Biochemist: The target is a CBS domain-containing protein from Maricaulis: MQVKDIMTPNATTIQTGASLTRAAYLMRDANIGFIPVVDGKRLVGIITDRDIVIRAVADNRPATEKTVGDFMSDRPVCCQEDDDVNDVVRKMEKYRVRRLPVIDDNHTIVGVVALGDIAQRMSHAVSGELLSTVSRHGDLVA

The starting binder is a nanobody: DVQLQASGGGSVQAGGSLRLSCVASQNIFSRATLGWYRQVPGSQRERVALIWRNWVSYAGSVEGRFTISRDNAKNSIYLQMNNLKPEDSAVYYCRASFSKTYWGQGTQVTVSS

Predicted structure:
């Protein structure tokens, strides 16, 4: 099972030069707390609602004066779309993250994968295997 | 056109190490996505490692054993391969992608049991 089979494709992204206010609007509109930061289409970082709160507030810097690039996480943890999901889970554990941006071979952002989505898909795979054994597949939970 | 020259392949016993190098004929590495791929006869090339700026990624089969790095001043990337296994035997190709994709000619790595 590959990451591209589970990831959220075409995830919301934000340019490194965008305002933190723009990032907050996107988080609200999409009901997300994690946005990949891009330069063009290439991944350069991530920004979270926690990044905005902690770094802008703790440093006493107005959000309207700084860009996403100034506040984004500079840790470059990501995965490839053709990676095996078990390897991605191990990476999430190693780096203590529950979400990773997903890139292609050109470092272009293609999606976001979350530990919860992996866990849910693995639970459905087990449930589906059990139901196939007892000849019930029309009642599978998506 | 950009030319890439890969070197550093050879024969080694299982558990050994090799370091591959790839030199570009032009200064494109600051803007390019760079990487190493490998191919066993009869198979498609598979990704081994990629680097863009300070982002790196590895195929699961090599993570923890291989390290990609670059030296922009020398227009070079490297692949340090440790704890080599017979399954790592292949022709290794470097790749640079910016506006076009450029491939090196390849360097043979052979790991004996």
């Amino acid at each position: 099972m590959q990451v591209k089979d589970i990831m959220t494709p075409n995830a919301t992204t934000i340019q490194t030069g965008a305002s933190l206010t723009r990032a907050a609007y996107l988080m609200r509109d999409a009901n997300i707390g994690f946005i990949p930061v891009v330069d063009g289409k290439r991944l350069v970082g991530i920004i979270t609602d926690r990044d905005i709160v902690i770094r802008a507030v703790a440093d006493n810097r107005p959000a309207t004066e700084k860009t996403v690039g100034d506040f984004m996480s500079d840790r470059p943890v990501c995965c490839q779309e053709d990676d095996d999901v078990n390897d991605v889970v191990r990476k999430m554990e190693k780096y203590r993250v529950r979400r990773l941006p997903v890139i292609d071979d050109n470092h272009t952002i293609v999606g976001v994968v979350a530990l919860g989505d992996i866990a849910q898909r693995m639970s459905h795979a087990v449930s589906g295997e059990l139901l196939s054994t007892v000849s019930r597949h029309g009642d599978l939970v998506a | 056109d950009v030319q890439l020259q890969a070197s550093g392949g050879g024969s080694v016993q299982a558990g050994g190490s090799l370091r591959l190098s790839c030199v570009a004929s032009q200064n494109i590495f600051s803007r390019a996505t760079l990487g190493w791929y490998r191919q066993v006869p009869g198979s498609q090339r598979e990704r081994v490692a990629l680097i863009w700026r300070n982002w790196v990624s590895y195929a699961g089969s090599v993570e923890g054993r291989f390290t990609i790095s670059r030296d922009n001043a020398k227009n070079s990337i490297y692949l340090q391969m440790n704890n080599l296994k017979p399954e790592d035997s292949a022709v290794y190709y470097c790749r640079a992608s910016f506006s076009k994709t450029y491939w090196g000619q390849g360097t043979q790595v052979t790991v004996s049991s």

Where do they meet?

Structural biologist: Numbering each chain sequentially, without an antibody scheme, the nanobody's Trp52 and Trp55 lie against a target patch around Val44 and His107. Its Thr33, Arg95 and Ser97 meet the target loop carrying Asp105 and Asn106, while framework Arg47 pairs with the target's Asp82 and Asp83. These structures and all the binding changes are computational predictions, not observations.

Biochemist: What does the nanobody mutation S97K do?

Structural biologist: Ser97, in CDR3, hydrogen-bonds to the target's Asn106. The mutation is predicted to improve binding, and this mutant becomes the running best. Lysine rests against Asn106 and forms a salt bridge with the neighboring Asp105. Nearby hydrogen bonds rearrange, and the binder's Arg95 also gains a bridge to Asp105, so positive charge probably suits this loop.

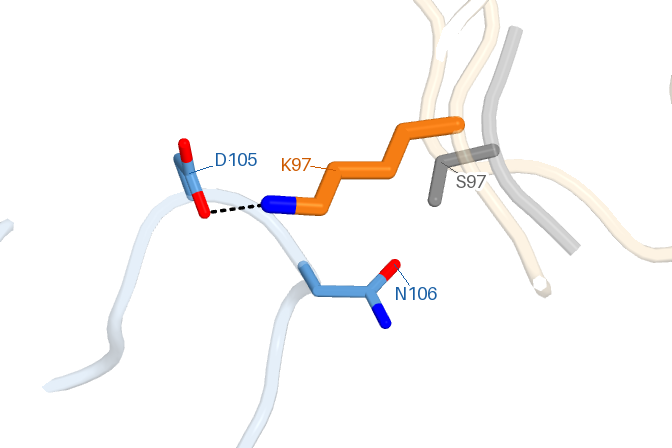
S97K beside Asp105 and Asn106, with the old side chain gray, the new one orange and target residues blue. Dashes in these pictures mark polar contacts in a single prediction; the text goes by what most predictions agree on, which may be fewer bonds.

Biochemist: And W52F?

Structural biologist: Trp52, in CDR2, lies against the target's Arg42, Val44 and His107. The predicted effect is negative. No reliable pose emerges, so I can only suggest that the smaller ring covers less of that patch.

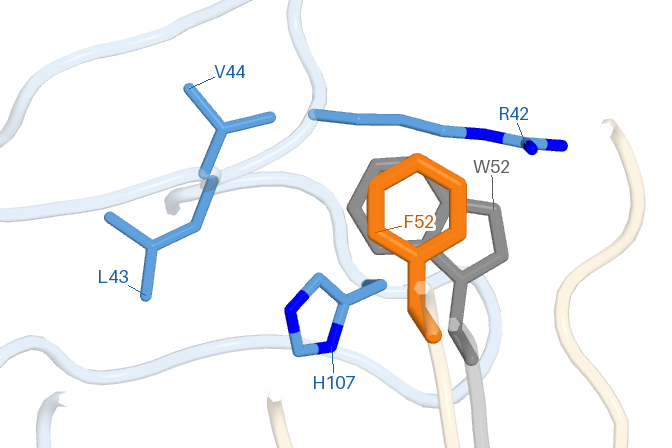
W52F with target residues Arg42, Leu43, Val44 and His107.

Biochemist: What about R53L, next door?

Structural biologist: In the running best, Arg53 makes a salt bridge with the target's Asp39. Leucine brings a large predicted loss. The mutant's placement is uncertain, but a hydrocarbon side chain cannot pair with a carboxylate, which may account for the cost.

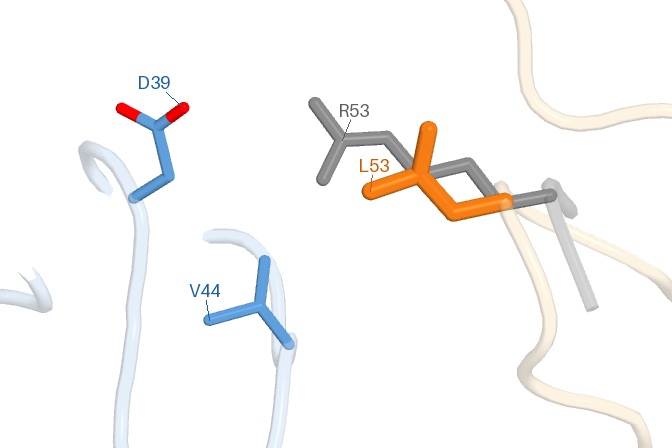
R53L near the target's Asp39 and Val44.

Biochemist: How does R95K fare?

Structural biologist: Arg95, in CDR3, holds the target's Asp105 through a salt bridge and a hydrogen bond to that residue's backbone. Lysine is predicted to impair binding severely. There is no dependable structure to inspect, but since the charge is retained, arginine's reach or its forked hydrogen-bonding group probably matters.

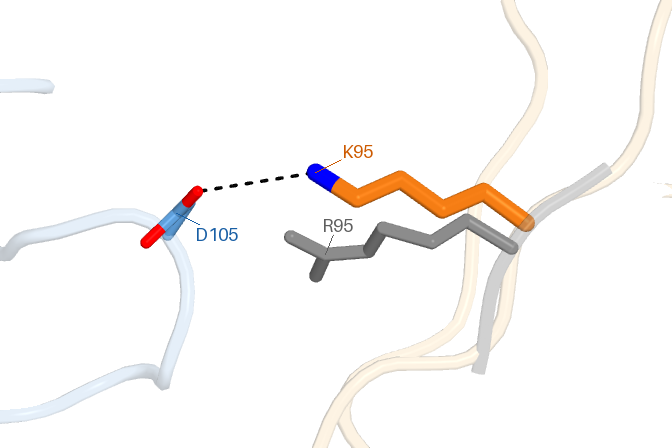
R95K beside the target's Asp105.

Biochemist: What happens with S57T?

Structural biologist: Ser57, in CDR2, hydrogen-bonds to the target's Gln80. The predicted effect is positive, and S57T joins the running best. Threonine keeps the bond and also nestles against Gln80, suggesting that its methyl group adds useful contact without displacing the hydroxyl.

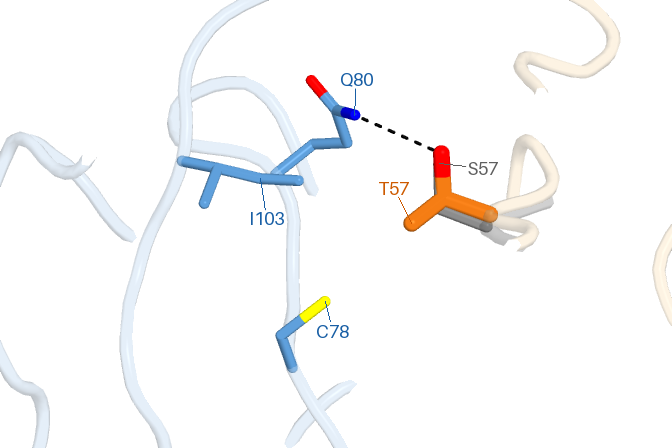
S57T with target residues Cys78, Gln80 and Ile103.

Biochemist: And T33V?

Structural biologist: Thr33, in CDR1, both touches and hydrogen-bonds to the target's Asn106. Valine gives a predicted gain and is carried forward. It keeps the packing but gives up the hydrogen bond. The two residues have nearly the same shape, so perhaps that bond does not repay the cost of stripping water from threonine's hydroxyl.

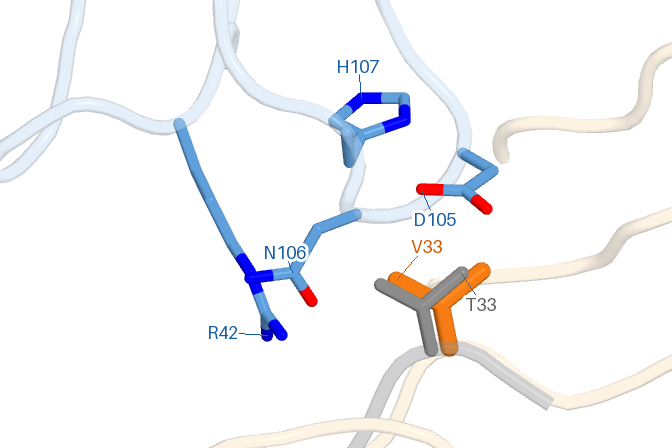
T33V among the target's Arg42, Asp105, Asn106 and His107.

Biochemist: What does W52L do?

Structural biologist: Trp52 still spans the target's Arg42, Val44 and His107. The predicted effect is strongly negative. The new contacts cannot be assigned with confidence, but leucine presumably lacks the broad, flat face this patch favors.

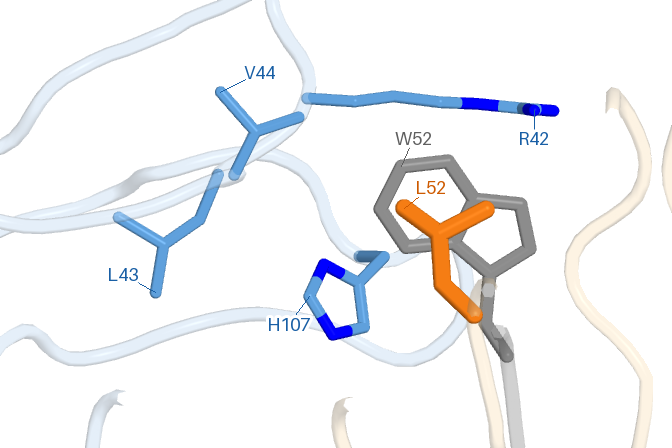
W52L beside the target's Arg42, Leu43, Val44 and His107.

Biochemist: How about V33E?

Structural biologist: Val33 sits against the target's Asn106. Glutamate is predicted to impair binding greatly. No trustworthy pose results, though a longer, negatively charged side chain could be both crowded and repelled beside this acidic loop.

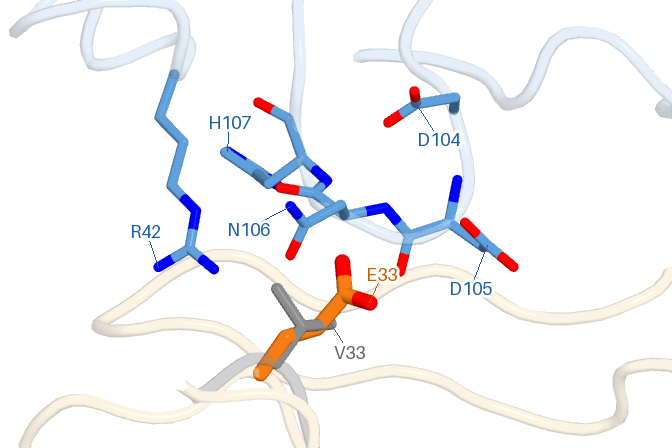
V33E laid onto the earlier design's pose, with target residues Arg42, Asp104, Asp105, Asn106 and His107.

Biochemist: And F98Y?

Structural biologist: Phe98, in CDR3, only grazes the target's Arg42 and Asn106. Predicted binding is essentially unchanged, so the running best keeps phenylalanine. Tyrosine brushes the same residues just as lightly, and its hydroxyl apparently finds nothing useful to do.

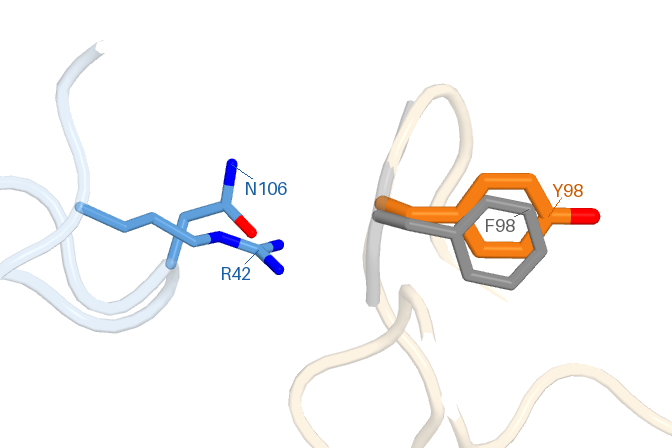
F98Y near the target's Arg42 and Asn106.

Biochemist: What comes of V33S?

Structural biologist: This replaces the valine resting on the target's Asn106, and the predicted loss is large. Serine still touches Asn106 and adds a hydrogen bond to the backbone of Asp105. That bond seems a poor exchange for valine's branched, nonpolar bulk.

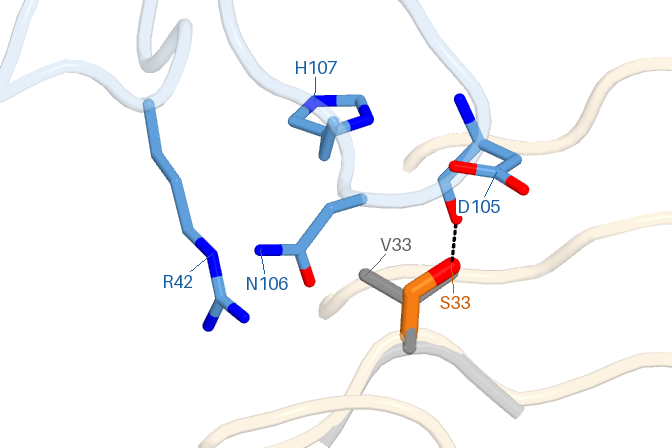
V33S with target residues Arg42, Asp105, Asn106 and His107.

Biochemist: What about R95K now that the binder has Thr57 and Val33?

Structural biologist: Arg95 still grips both the side chain and the backbone of the target's Asp105. The predicted effect is again strongly negative. This time there is a usable pose, in which lysine keeps the bond to the backbone but loses the salt bridge. The binder's Val33 gains contact with the target's Arg42 and His107, and its Lys97 backbone bonds to Arg42, but these apparently cannot compensate.

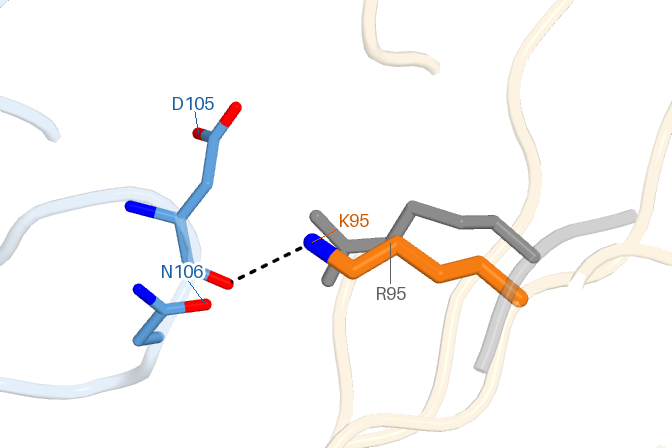
R95K beside the target's Asp105 and Asn106.

Biochemist: And V33I?

Structural biologist: In the running best, Val33 leans only on the target's Asn106. Isoleucine is predicted to impair binding sharply. It reaches Arg42 and His107 as well, and the binder's Arg95 gains a hydrogen bond to Asn106. However, the binder's Arg53 and Arg95 lose their salt bridges, and its Arg31 loses a backbone hydrogen bond to Arg42. The extra bulk may push the surfaces out of register.

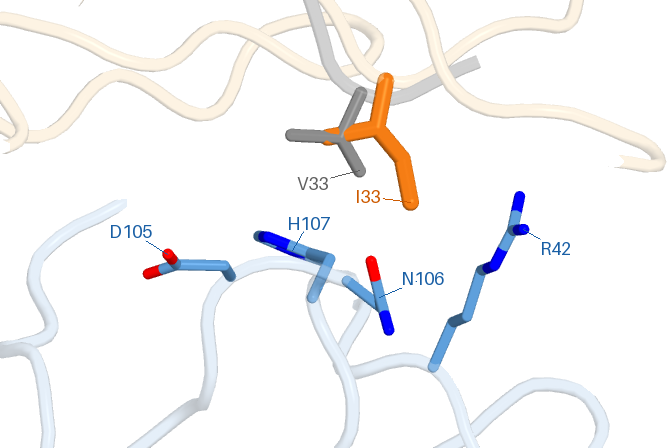
V33I among the target's Arg42, Asp105, Asn106 and His107.

Biochemist: What does F98D do?

Structural biologist: Phe98 makes only glancing contact with the target's Arg42 and Asn106. Aspartate is predicted to improve binding and enters the running best. Its backbone hydrogen-bonds to Asn106, while the binder's Lys97 settles against Asp105. Since the new bond comes from the main chain, the benefit may lie in how CDR3 sits.

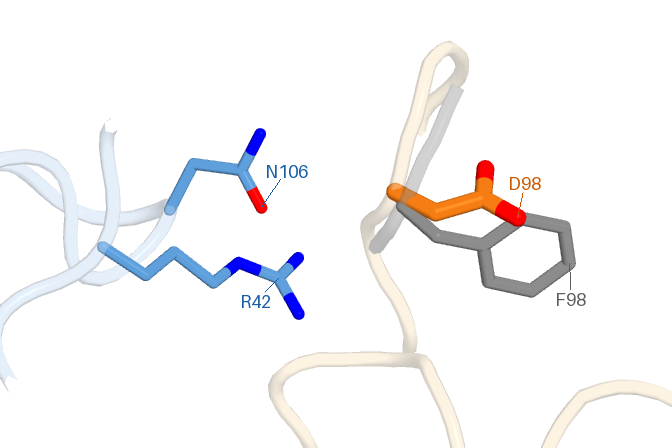
F98D with target residues Arg42 and Asn106.

Biochemist: How does V33N fare?

Structural biologist: Val33 remains in contact with the target's Asn106. Asparagine brings a predicted loss. Like serine, it keeps that contact and hydrogen-bonds to the backbone of Asp105, which again suggests that a snug nonpolar fit is worth more here than a polar bond.

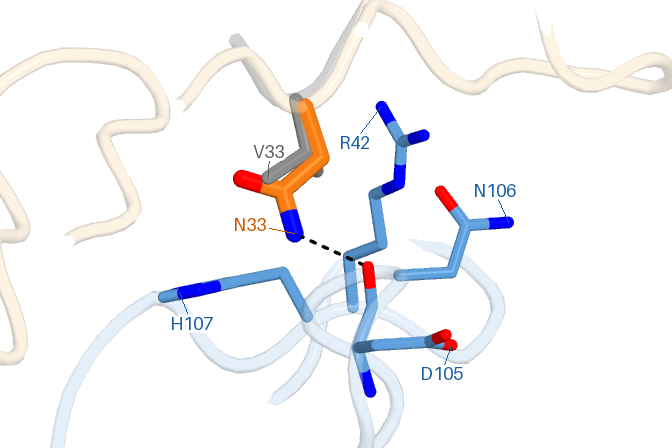
V33N beside the target's Arg42, Asp105, Asn106 and His107.

Biochemist: And W52F in the current running best?

Structural biologist: Trp52 covers the target's Arg42, Val44 and His107, as before. The predicted effect is once more negative. Phenylalanine retains Arg42 and His107 but misses Val44, and in CDR3 the Lys97 packing on Asp105 and the Asp98 backbone bond disappear. The smaller ring seems unable to span the patch.

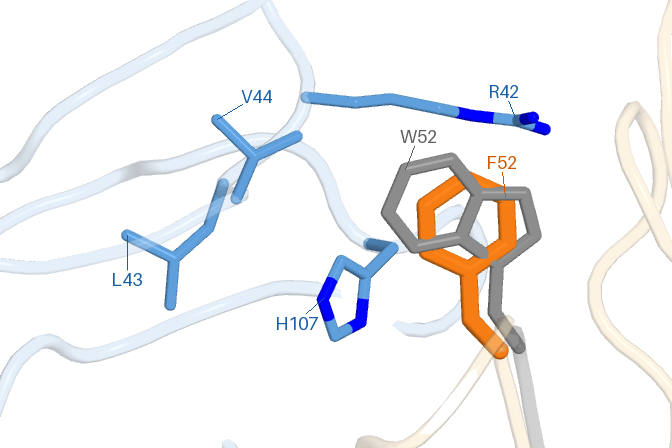
W52F among the target's Arg42, Leu43, Val44 and His107.

Biochemist: What about K97L?

Structural biologist: Lys97 lies along the target's Asp105 and Asn106, forming a salt bridge with the aspartate. Leucine produces a large predicted loss. It touches only Asn106, and although the binder's Tyr37 picks up a hydrogen bond to Asp105, its Arg95 bridge and Asp98 backbone bond are lost. Lysine's charge probably helps organize this whole cluster.

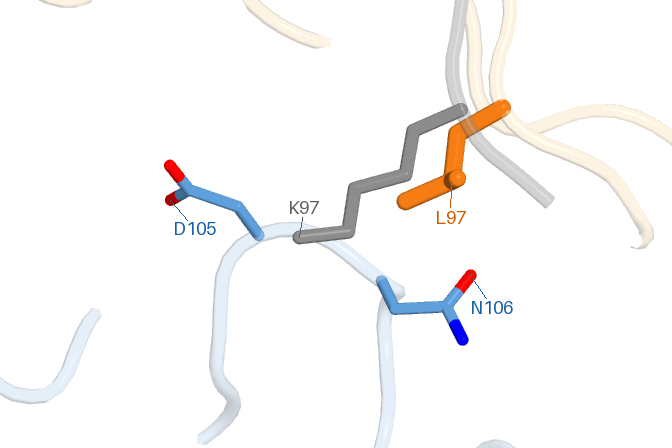
K97L with target residues Asp105 and Asn106.

Biochemist: And R31Q?

Structural biologist: Arg31, in CDR1, hydrogen-bonds through its backbone to the target's Arg42. The predicted effect is neutral, and arginine stays. Glutamine makes the same bond, which plausibly depends little on the side chain.

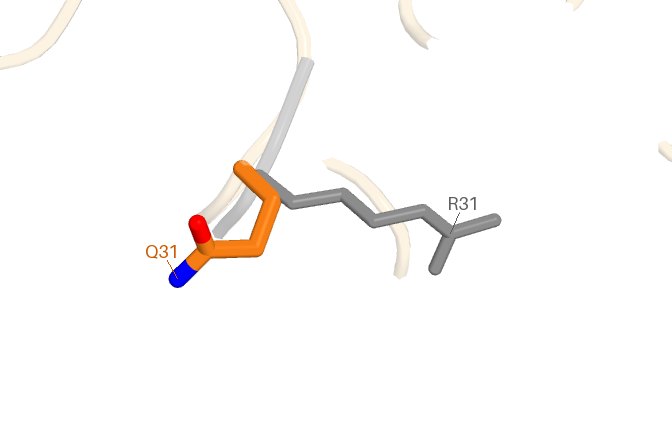
R31Q, with no target residue close enough to be drawn.

Biochemist: What happens with W52Y?

Structural biologist: Trp52 contacts the target's Arg42, Val44 and His107. Tyrosine is predicted to impair binding. Like phenylalanine, it keeps Arg42 and His107 but not Val44, and the binder also loses its Arg53 salt bridge and Asp98 backbone bond. A single aromatic ring appears to be an incomplete substitute for tryptophan's fused pair.

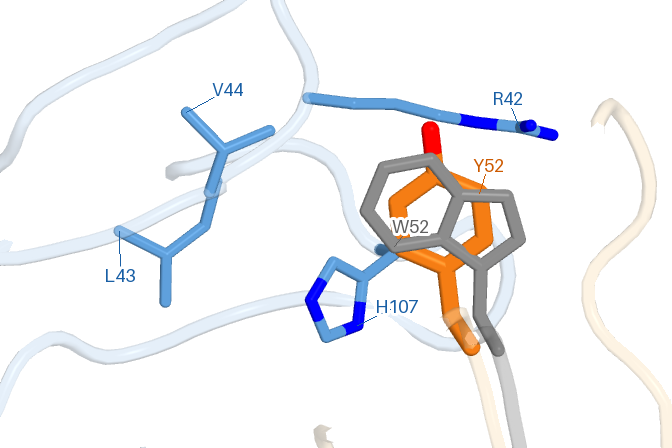
W52Y beside the target's Arg42, Leu43, Val44 and His107.

Biochemist: Which design is best overall?

Structural biologist: T33V+S57T+S97K+F98D, which has a confidently modelled interface and a large predicted gain over the start. Its sequence is: DVQLQASGGGSVQAGGSLRLSCVASQNIFSRAVLGWYRQVPGSQRERVALIWRNWVTYAGSVEGRFTISRDNAKNSIYLQMNNLKPEDSAVYYCRAKDSKTYWGQGTQVTVSS

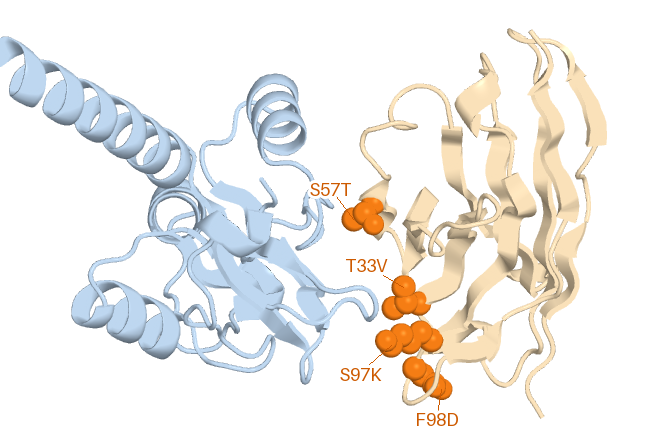
The whole final complex, with the target pale blue, the binder pale orange and side chains that differ from the start as orange spheres.

Biochemist: So what does this target want from a binder?

Structural biologist: The predictions favor positive charge facing the target's aspartates: arginine specifically at binder position 95 and lysine at 97 for Asp105, and Arg53 for Asp39. They favor tryptophan at 52, broad enough to cover the target's Arg42, Val44 and His107 together. The binder's Trp55, Leu50 and Arg47 also form part of the modelled interface, though no mutant tests them.

Elsewhere on the binder, they favor compact, nonpolar valine at 33, threonine at 57 to both bond to and touch the target's Gln80, and aspartate over an aromatic ring at 98. Position 31 accepts arginine or glutamine. They argue against shrinking 52, putting leucine in place of the charges at 53 or 97, swapping in lysine at 95, and making 33 larger or more polar, even when that adds contacts.